# Reshaping a nanobody against a phage tail assembly chaperone-like domain

The target was a phage tail assembly chaperone-like domain-containing protein from an unclassified Pseudomonas, possibly just one domain of it.

Target sequence: MPALVDVADQDDERAADEERYWRDTEIESIKWLRERHRDETEQAQKNTLTVDQYKELLAYIQTLRDWPQLEGFPGAEHRPVAPPWIAEHIRSGH

The binder was a 122-residue nanobody, numbered here sequentially along its chain.

Starting sequence: QVQLAESGGGLVQAGGSLRLSCAASGRIDDSSPMGWFRQAPGKERDFVAGIVGIDDKKYYADSVKGRFTITRDNYKNTLYLQMDSLKPEDTAVYYCKGIFRDESTGRGYVVWGQGTLVTVSS

In silico complex, binder last:
């Protein structure tokens, strides 16, 4: 038997569109960092992100793309975790 | 920075329709994520509908699927929420949200509108 519990599946289905919206929103909010890094490299300028930060950014974006297939989806408490340094580049608080 | 202003709320009978508008104060990127949220008295703010990307991919809370339609007019920099088959449970203050990019700094920022009240009476 596929051992999916119908009640839990219904709750997950109710949250699934919201989690896909969050995932797409998160990607849109950070992909400019990747674009800037590429532009800086092509123009032979000093990159704002370090090599390690850039690698972390690319890994985070890929994890976000995979979110609907990861364990814990669509539970918001199981969302992929951004690298800590991203906050200083994305938002000043509210 | 971009500011958002909602309009179109009001009092409507159950089964009726309303169309909310959210006007942006300036030009926004066609791919900017935008969405509608609502807060009923005594409850947390809940997701209603969202639109993301240049292809306008749309998302809806289960409670509104088939009844509400999110659209945006990128020429007018305006987000819409068409609300049909309204129920008393839809009574709430509706908020527009957007994520935009400051051209001078390159940094992203979040904007919320001030909200528009929708009251659905039995």
């Amino acid at each position: 038997m596929p051992a999916l519990v119908d009640v839990a599946d219904q709750d997950d289905e109710r949250a699934a569109d919201e989690e896909r919206y969050w995932r797409d929103t998160e990607i849109e909010s950070i992909k400019w960092l990747r674009e800037r890094h590429r532009d800086e490299t092509e123009q032979a300028q000093k990159n704002t992100l370090t090599v390690d930060q850039y690698k972390e950014l690319l890994a985070y974006i890929q994890t976000l793309r995979d979110w609907p297939q990861l364990e814990g989806f669509p539970g918001a408490e199981h969302r992929p975790v951004a690298p800590p340094w991203i906050a200083e580049h994305i938002r000043s608080g509210h | 920075q971009v500011q958002l202003a909602e309009s179109g709320g009001g009092l409507v009978q159950a089964g009726g329709s309303l169309r909310l508008s959210c006007a942006a104060s300036g030009r926004i990127d066609d791919s900017s994520p935008m969405g509608w949220f609502r807060q009923a008295p005594g409850k947390e703010r809940d997701f209603v509908a969202g639109i993301v990307g240049i292809d306008d991919k749309k998302y809806y809370a289960d409670s509104v699927k088939g009844r509400f339609t999110i659209t945006r007019d990128n020429y007018k920099n305006t987000l819409y929420l068409q609300m049909d088959s309204l129920k008393p449970e839809d009574t709430a203050v509706y908020y527009c949200k957007g994520i935009f990019r400051d051209e001078s700094t390159g940094r992203g920022y979040v904007v919320w509108g001030q909200g528009t009240l929708v009251t659905v009476s039995s």

The site combined an acid-rich helical surface, carrying the target's aromatic Y21 and W32, with a stretch near its C-terminus. Structures and outcomes alike were computed, not measured. Each mutant was built on the best design so far, the incumbent, and compared with it.

## The surface around the target's Y21

Mutant G35->L + I99->M had far lower predicted affinity than the incumbent. No reliable pose emerged. In the starting design, G35 in CDR1 had grazed the target's Y21, and I99 in CDR3 had rested against its T25. Leucine may have needed more room than glycine left, but the flexible methionine could also have been responsible.

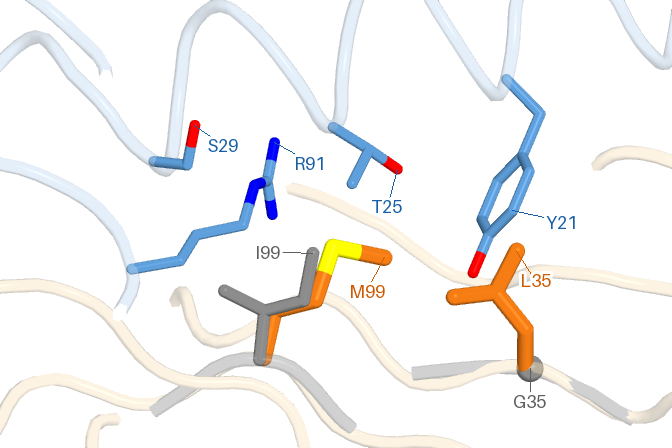
I99->M + G35->L laid onto the earlier pose near the target's Y21, T25, S29 and R91, with old side chains gray, new ones orange and target residues blue. Each close-up shows one of several predicted models, with close polar atoms joined by dashes; the text counts only contacts that most of the models share.

It seemed that P33->D + Y59->F left predicted affinity much lower. P33 in CDR1 had packed against the target's T25 and E28. Y59 in CDR2 had lain across its D17, R20, Y21 and D24, hydrogen-bonding to D24. Phenylalanine lacks the hydroxyl for such a bond, and aspartate would bring a negative charge toward E28. Either might explain why the complex could no longer be placed with confidence.

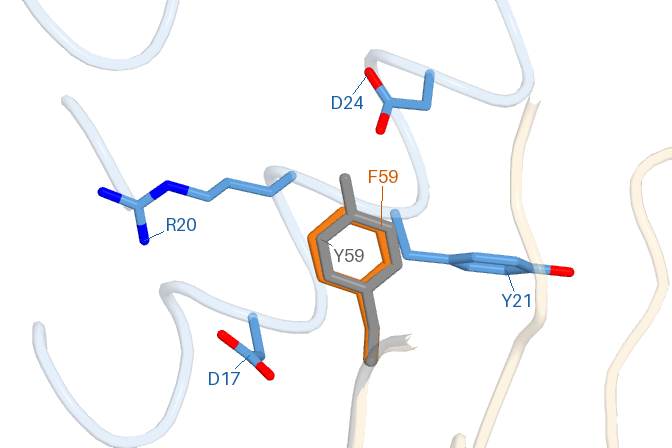
Y59->F laid onto the earlier pose, with the target's D17, R20, Y21 and D24.

P33->H alone was a large regression in modelled binding, again without a dependable pose. This suggested that the contact with the target's T25 and E28 suited proline's compact ring, or that CDR1 relied on its rigid backbone. Both readings also fitted the aspartate mutant.

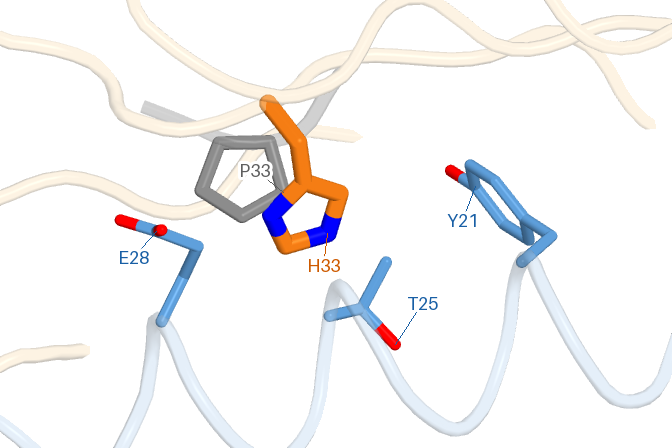
P33->H beside the target's Y21, T25 and E28.

Under G50->E + Y59->D, predicted affinity fell sharply. G50 in CDR2 had only brushed the target's Y21. The pair removed Y59's broad aromatic contact and added two carboxylates near the target's D17, E18 and D24. Repulsion was plausible, although there was no convincing pose in which to check it.

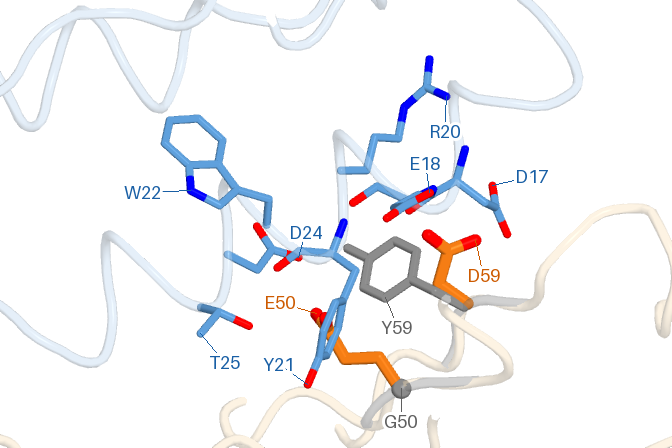
Y59->D + G50->E laid onto the earlier pose, with target residues including D17, E18, Y21 and D24.

Mutant G53->E + Y59->F + I99->F + G108->D came out far below the incumbent in computed affinity. G53 in CDR2 had sat at the edge of the target's E28, and G108 in CDR3 had shared a backbone hydrogen bond with its I90. Both glycines became acids, Y59 lost its hydroxyl, and the residue facing the target's T25 grew. The pose became uncertain, and no single cause could be picked out.

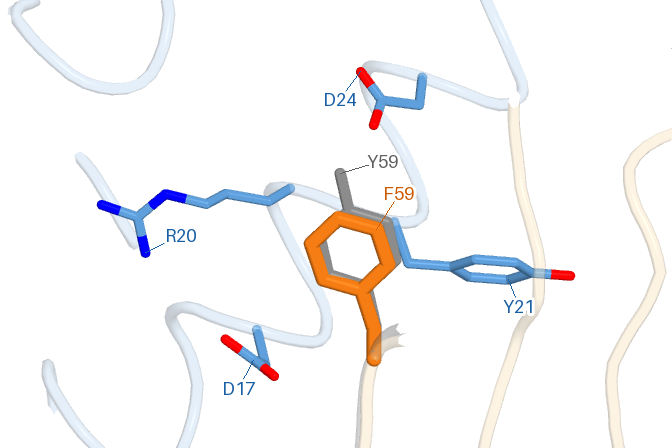
Y59->F laid onto the earlier pose against the target's D17, R20, Y21 and D24.

By itself, G50->E appeared to leave predicted affinity far lower. The glycine's light contact with the target's Y21 gave way to no settled pose at all. Glutamate was therefore enough to do the damage even with Y59 intact, perhaps because there was no space for a side chain.

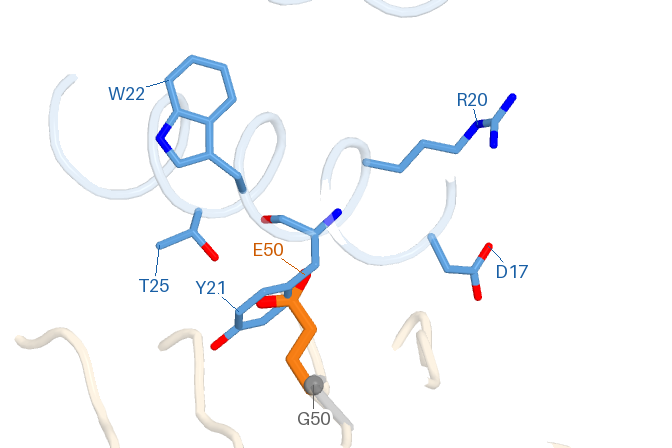
G50->E laid onto the earlier pose near the target's D17, R20, Y21, W22 and T25.

## CDR3, its neighbors and the target's W32

S31->Y + Y59->F + R101->G + Y109->V was a large step back in modelled binding. S31 in CDR1 had skimmed the target's E28, while in CDR3, R101 had packed against its W32 and Y109 had made no lasting contact. Glycine removed the side chain facing W32, and Y59 again lost its hydroxyl. With four substitutions and no trustworthy pose, the blame could not be assigned.

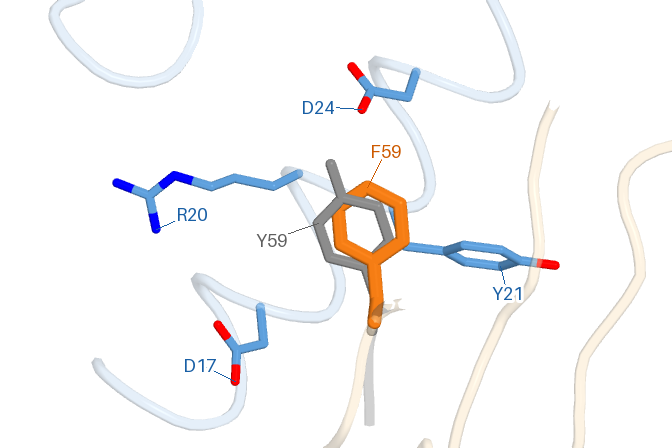
Y59->F with the target's D17, R20, Y21 and D24.

With G50->I + G108->N, predicted affinity dropped steeply, and the binder found no clear placement. Isoleucine added uncharged bulk beside the target's Y21. Asparagine could in principle have kept the backbone bond to its I90, but might have restricted the loop. The two effects could not be separated here.

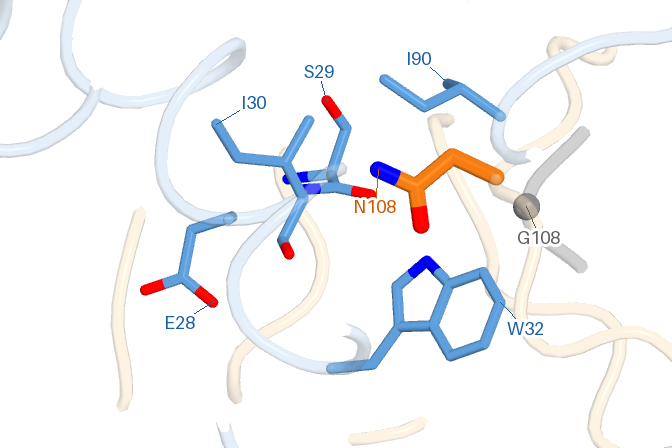
G108->N laid onto the earlier pose, with the target's E28, S29, I30, W32 and I90.

Mutant D30->S + R101->V had lower predicted affinity than the incumbent. D30 in CDR1 had made no consistent target contact, and valine shortened the side chain that had reached the target's W32. The new pose was too uncertain for contacts to explain the decline.

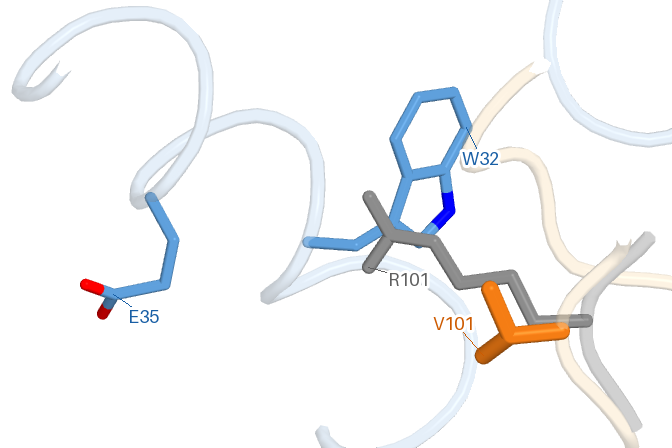
R101->V near the target's W32 and E35.

It seemed that R101->P + R107->V left predicted affinity higher. P101 kept the packing against the target's W32. R107 in CDR3 had only grazed W32 and residues E88 to S92, whereas V107 settled against the target's L33, I86 and I90, a greasy patch that plausibly suited valine better than a long, charged side chain.

The pose also shifted. The binder's framework F37 met the target's Y21, while its E103 and T105 gained backbone hydrogen bonds to the target's R36 and H89, respectively. Both substitutions were carried forward, with the credit undivided.

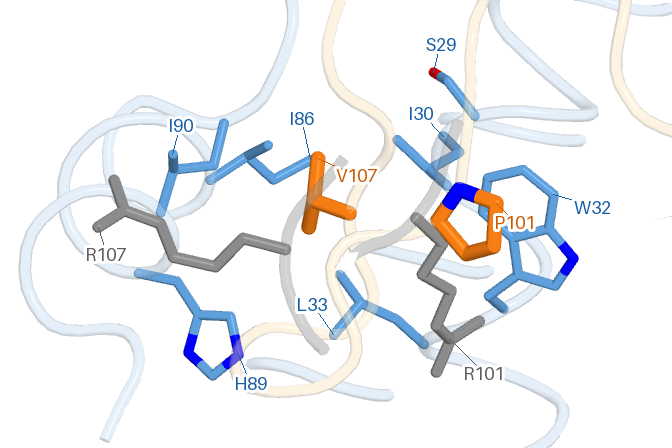
R107->V + R101->P, with the old binder laid onto the new pose and target residues including W32, L33, I86 and I90.

## Along the target's C-terminal strand

P101->I + G108->A + Y109->V + V110->I improved on the incumbent in modelled binding. I101 packed against the target's S29 as well as W32. G108, whose backbone had been bonded to the target's S29 since the shift, became an alanine that packed against S29 and I90 and made backbone-to-backbone hydrogen bonds with H89 and R91.

The binder's positions 109 and 110 had lacked steady contacts. Now V109 brushed the target's R91 to G93, and I110 packed against I90 while bonding to the backbones of R91 and G93. This resembled strand pairing, which β-branched valine and isoleucine generally favor.

The pose moved again. The binder's D62, E103 and V107 gained packing on the target's R14, W32 and H89, respectively, while its T105 lost hold of H89 and I90. All four substitutions were kept as a set.

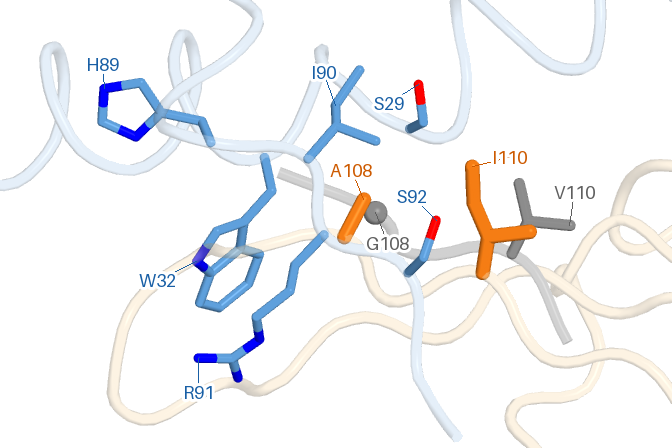
G108->A + V110->I with the target's S29, W32, H89, I90, R91 and S92.

## CDR1 and CDR2 over the helical face

Under G35->W + K57->R, predicted affinity went down a long way. G35 and CDR2's K57 had lightly touched the target's Y21 and D24, respectively. The mutant adopted a different pose, with W35 on the target's A59 and Q62 and R57 on its V81. As with leucine earlier, bulk at position 35 may have crowded Y21, though neither substitution was tested alone.

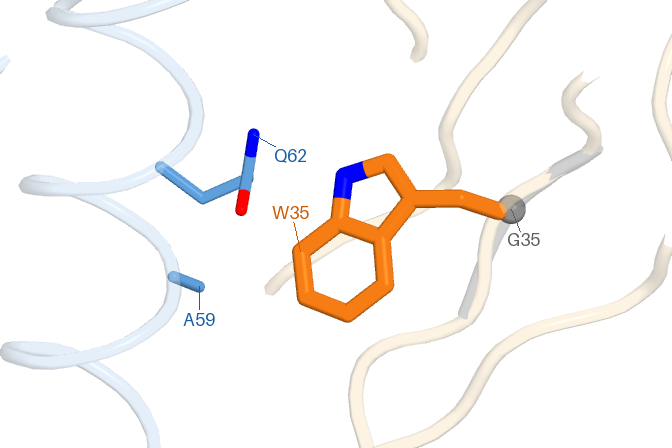
G35->W with the target's A59 and Q62, the old binder laid onto the new pose.

Mutant G50->I was predicted to bind far more weakly than the incumbent, and yielded no credible pose. Both an acidic and a hydrophobic side chain had now been costly on their own at this position. The simplest inference was that glycine's faint contact with the target's Y21 reflected a tight space.

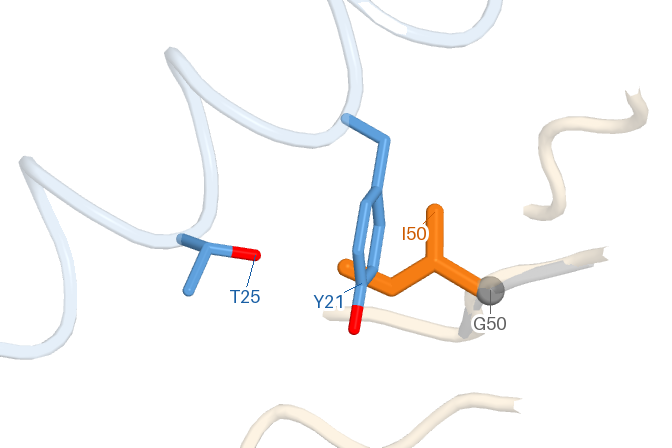
G50->I laid onto the earlier pose beside the target's Y21 and T25.

## The middle of CDR3

E103->Y appeared to leave predicted affinity higher, and was carried forward. E103 had packed against the target's W32, yet the tyrosine made no steady contact in this model. The one gain was a backbone hydrogen bond from the binder's G106 to the target's H89. Removing a negative charge near an acidic target, or resettling the loop, may have helped, but the contacts offered little explanation.

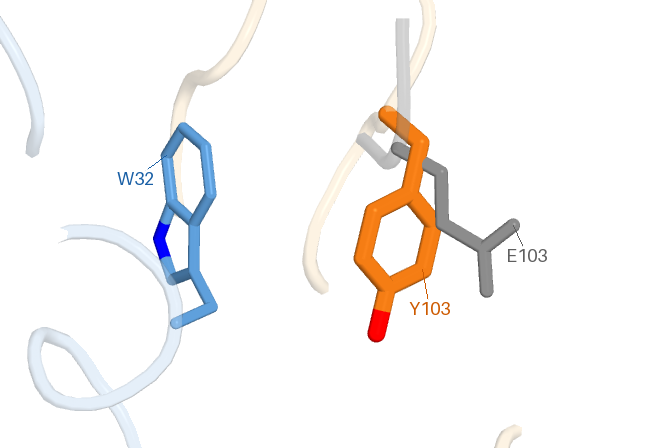
E103->Y near the target's W32.

K58->T + T105->A was an improvement in modelled binding, and both substitutions were kept. Position 58 in CDR2 had no steady target contact before or after. T105 had also lacked one, and A105 merely grazed the target's R91, while the binder's V107 lost its packing on I90. These contacts did not account for the gain.

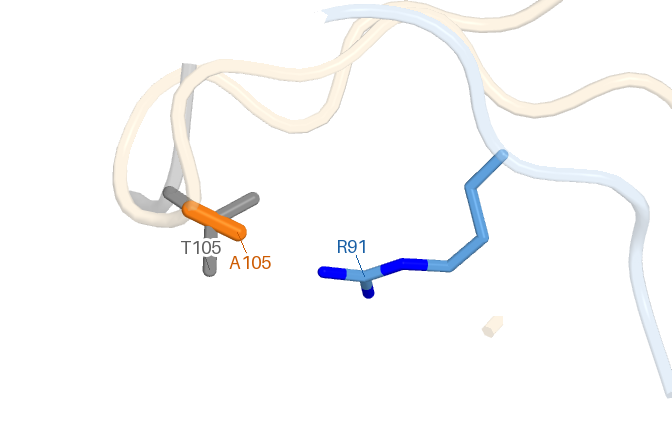
T105->A near the target's R91.

Under I101->W + A105->Q, predicted affinity went down markedly. W101 still packed against the target's W32 but lost isoleucine's contact with S29. Q105 gained a hydrogen bond to the target's R91, which did not rescue the mutant. Tryptophan may have been too bulky, although glutamine could equally have disturbed the loop.

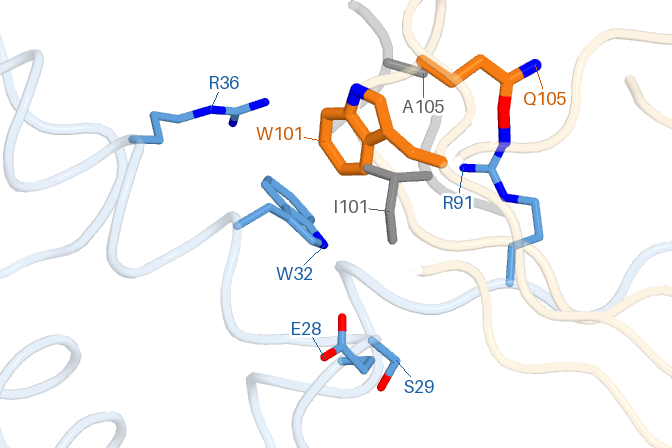
I101->W + A105->Q with the target's E28, S29, W32, R36 and R91.

## What this target wants

The best design overall carried K58->T + R101->I + E103->Y + T105->A + R107->V + G108->A + Y109->V + V110->I. It was predicted to bind far better than the start, with a confidently modelled interface.

Final sequence: QVQLAESGGGLVQAGGSLRLSCAASGRIDDSSPMGWFRQAPGKERDFVAGIVGIDDKTYYADSVKGRFTITRDNYKNTLYLQMDSLKPEDTAVYYCKGIFIDYSAGVAVIVWGQGTLVTVSS

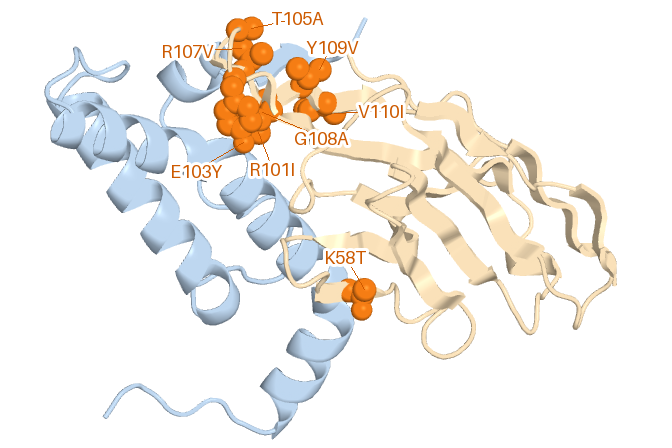
The final complex, with the target pale blue, the binder pale orange and side chains that differ from the start as orange spheres.

On the helical face, the predictions favored keeping the original binder residues. Compact P33 met the target's T25 and E28, and I99 also met T25. F47, V52 and Y59 packed around the target's Y21, which hydrogen-bonded to the binder's M34 backbone. Y59 also bonded to the target's D24, and framework K65 formed a salt bridge with its D17. Every mutant that changed Y59 fared badly, though always alongside other substitutions.

In CDR3, the predictions favored uncharged, mostly hydrophobic side chains. In the final model, I101 covered the target's S29 and W32, and Y103 now packed on W32 too, with a backbone hydrogen bond to R36. V107 lay against the target's H89 and R91, while small A108 and branched I110 paired with the backbone of H89, R91 and G93.

The clearest things to avoid, by these predictions, were replacing the binder's G50 with a larger residue and putting histidine in place of P33. Bulk at positions 35 and 101, and new acids facing the acidic helix, were also suspect, but that evidence came largely from combined substitutions.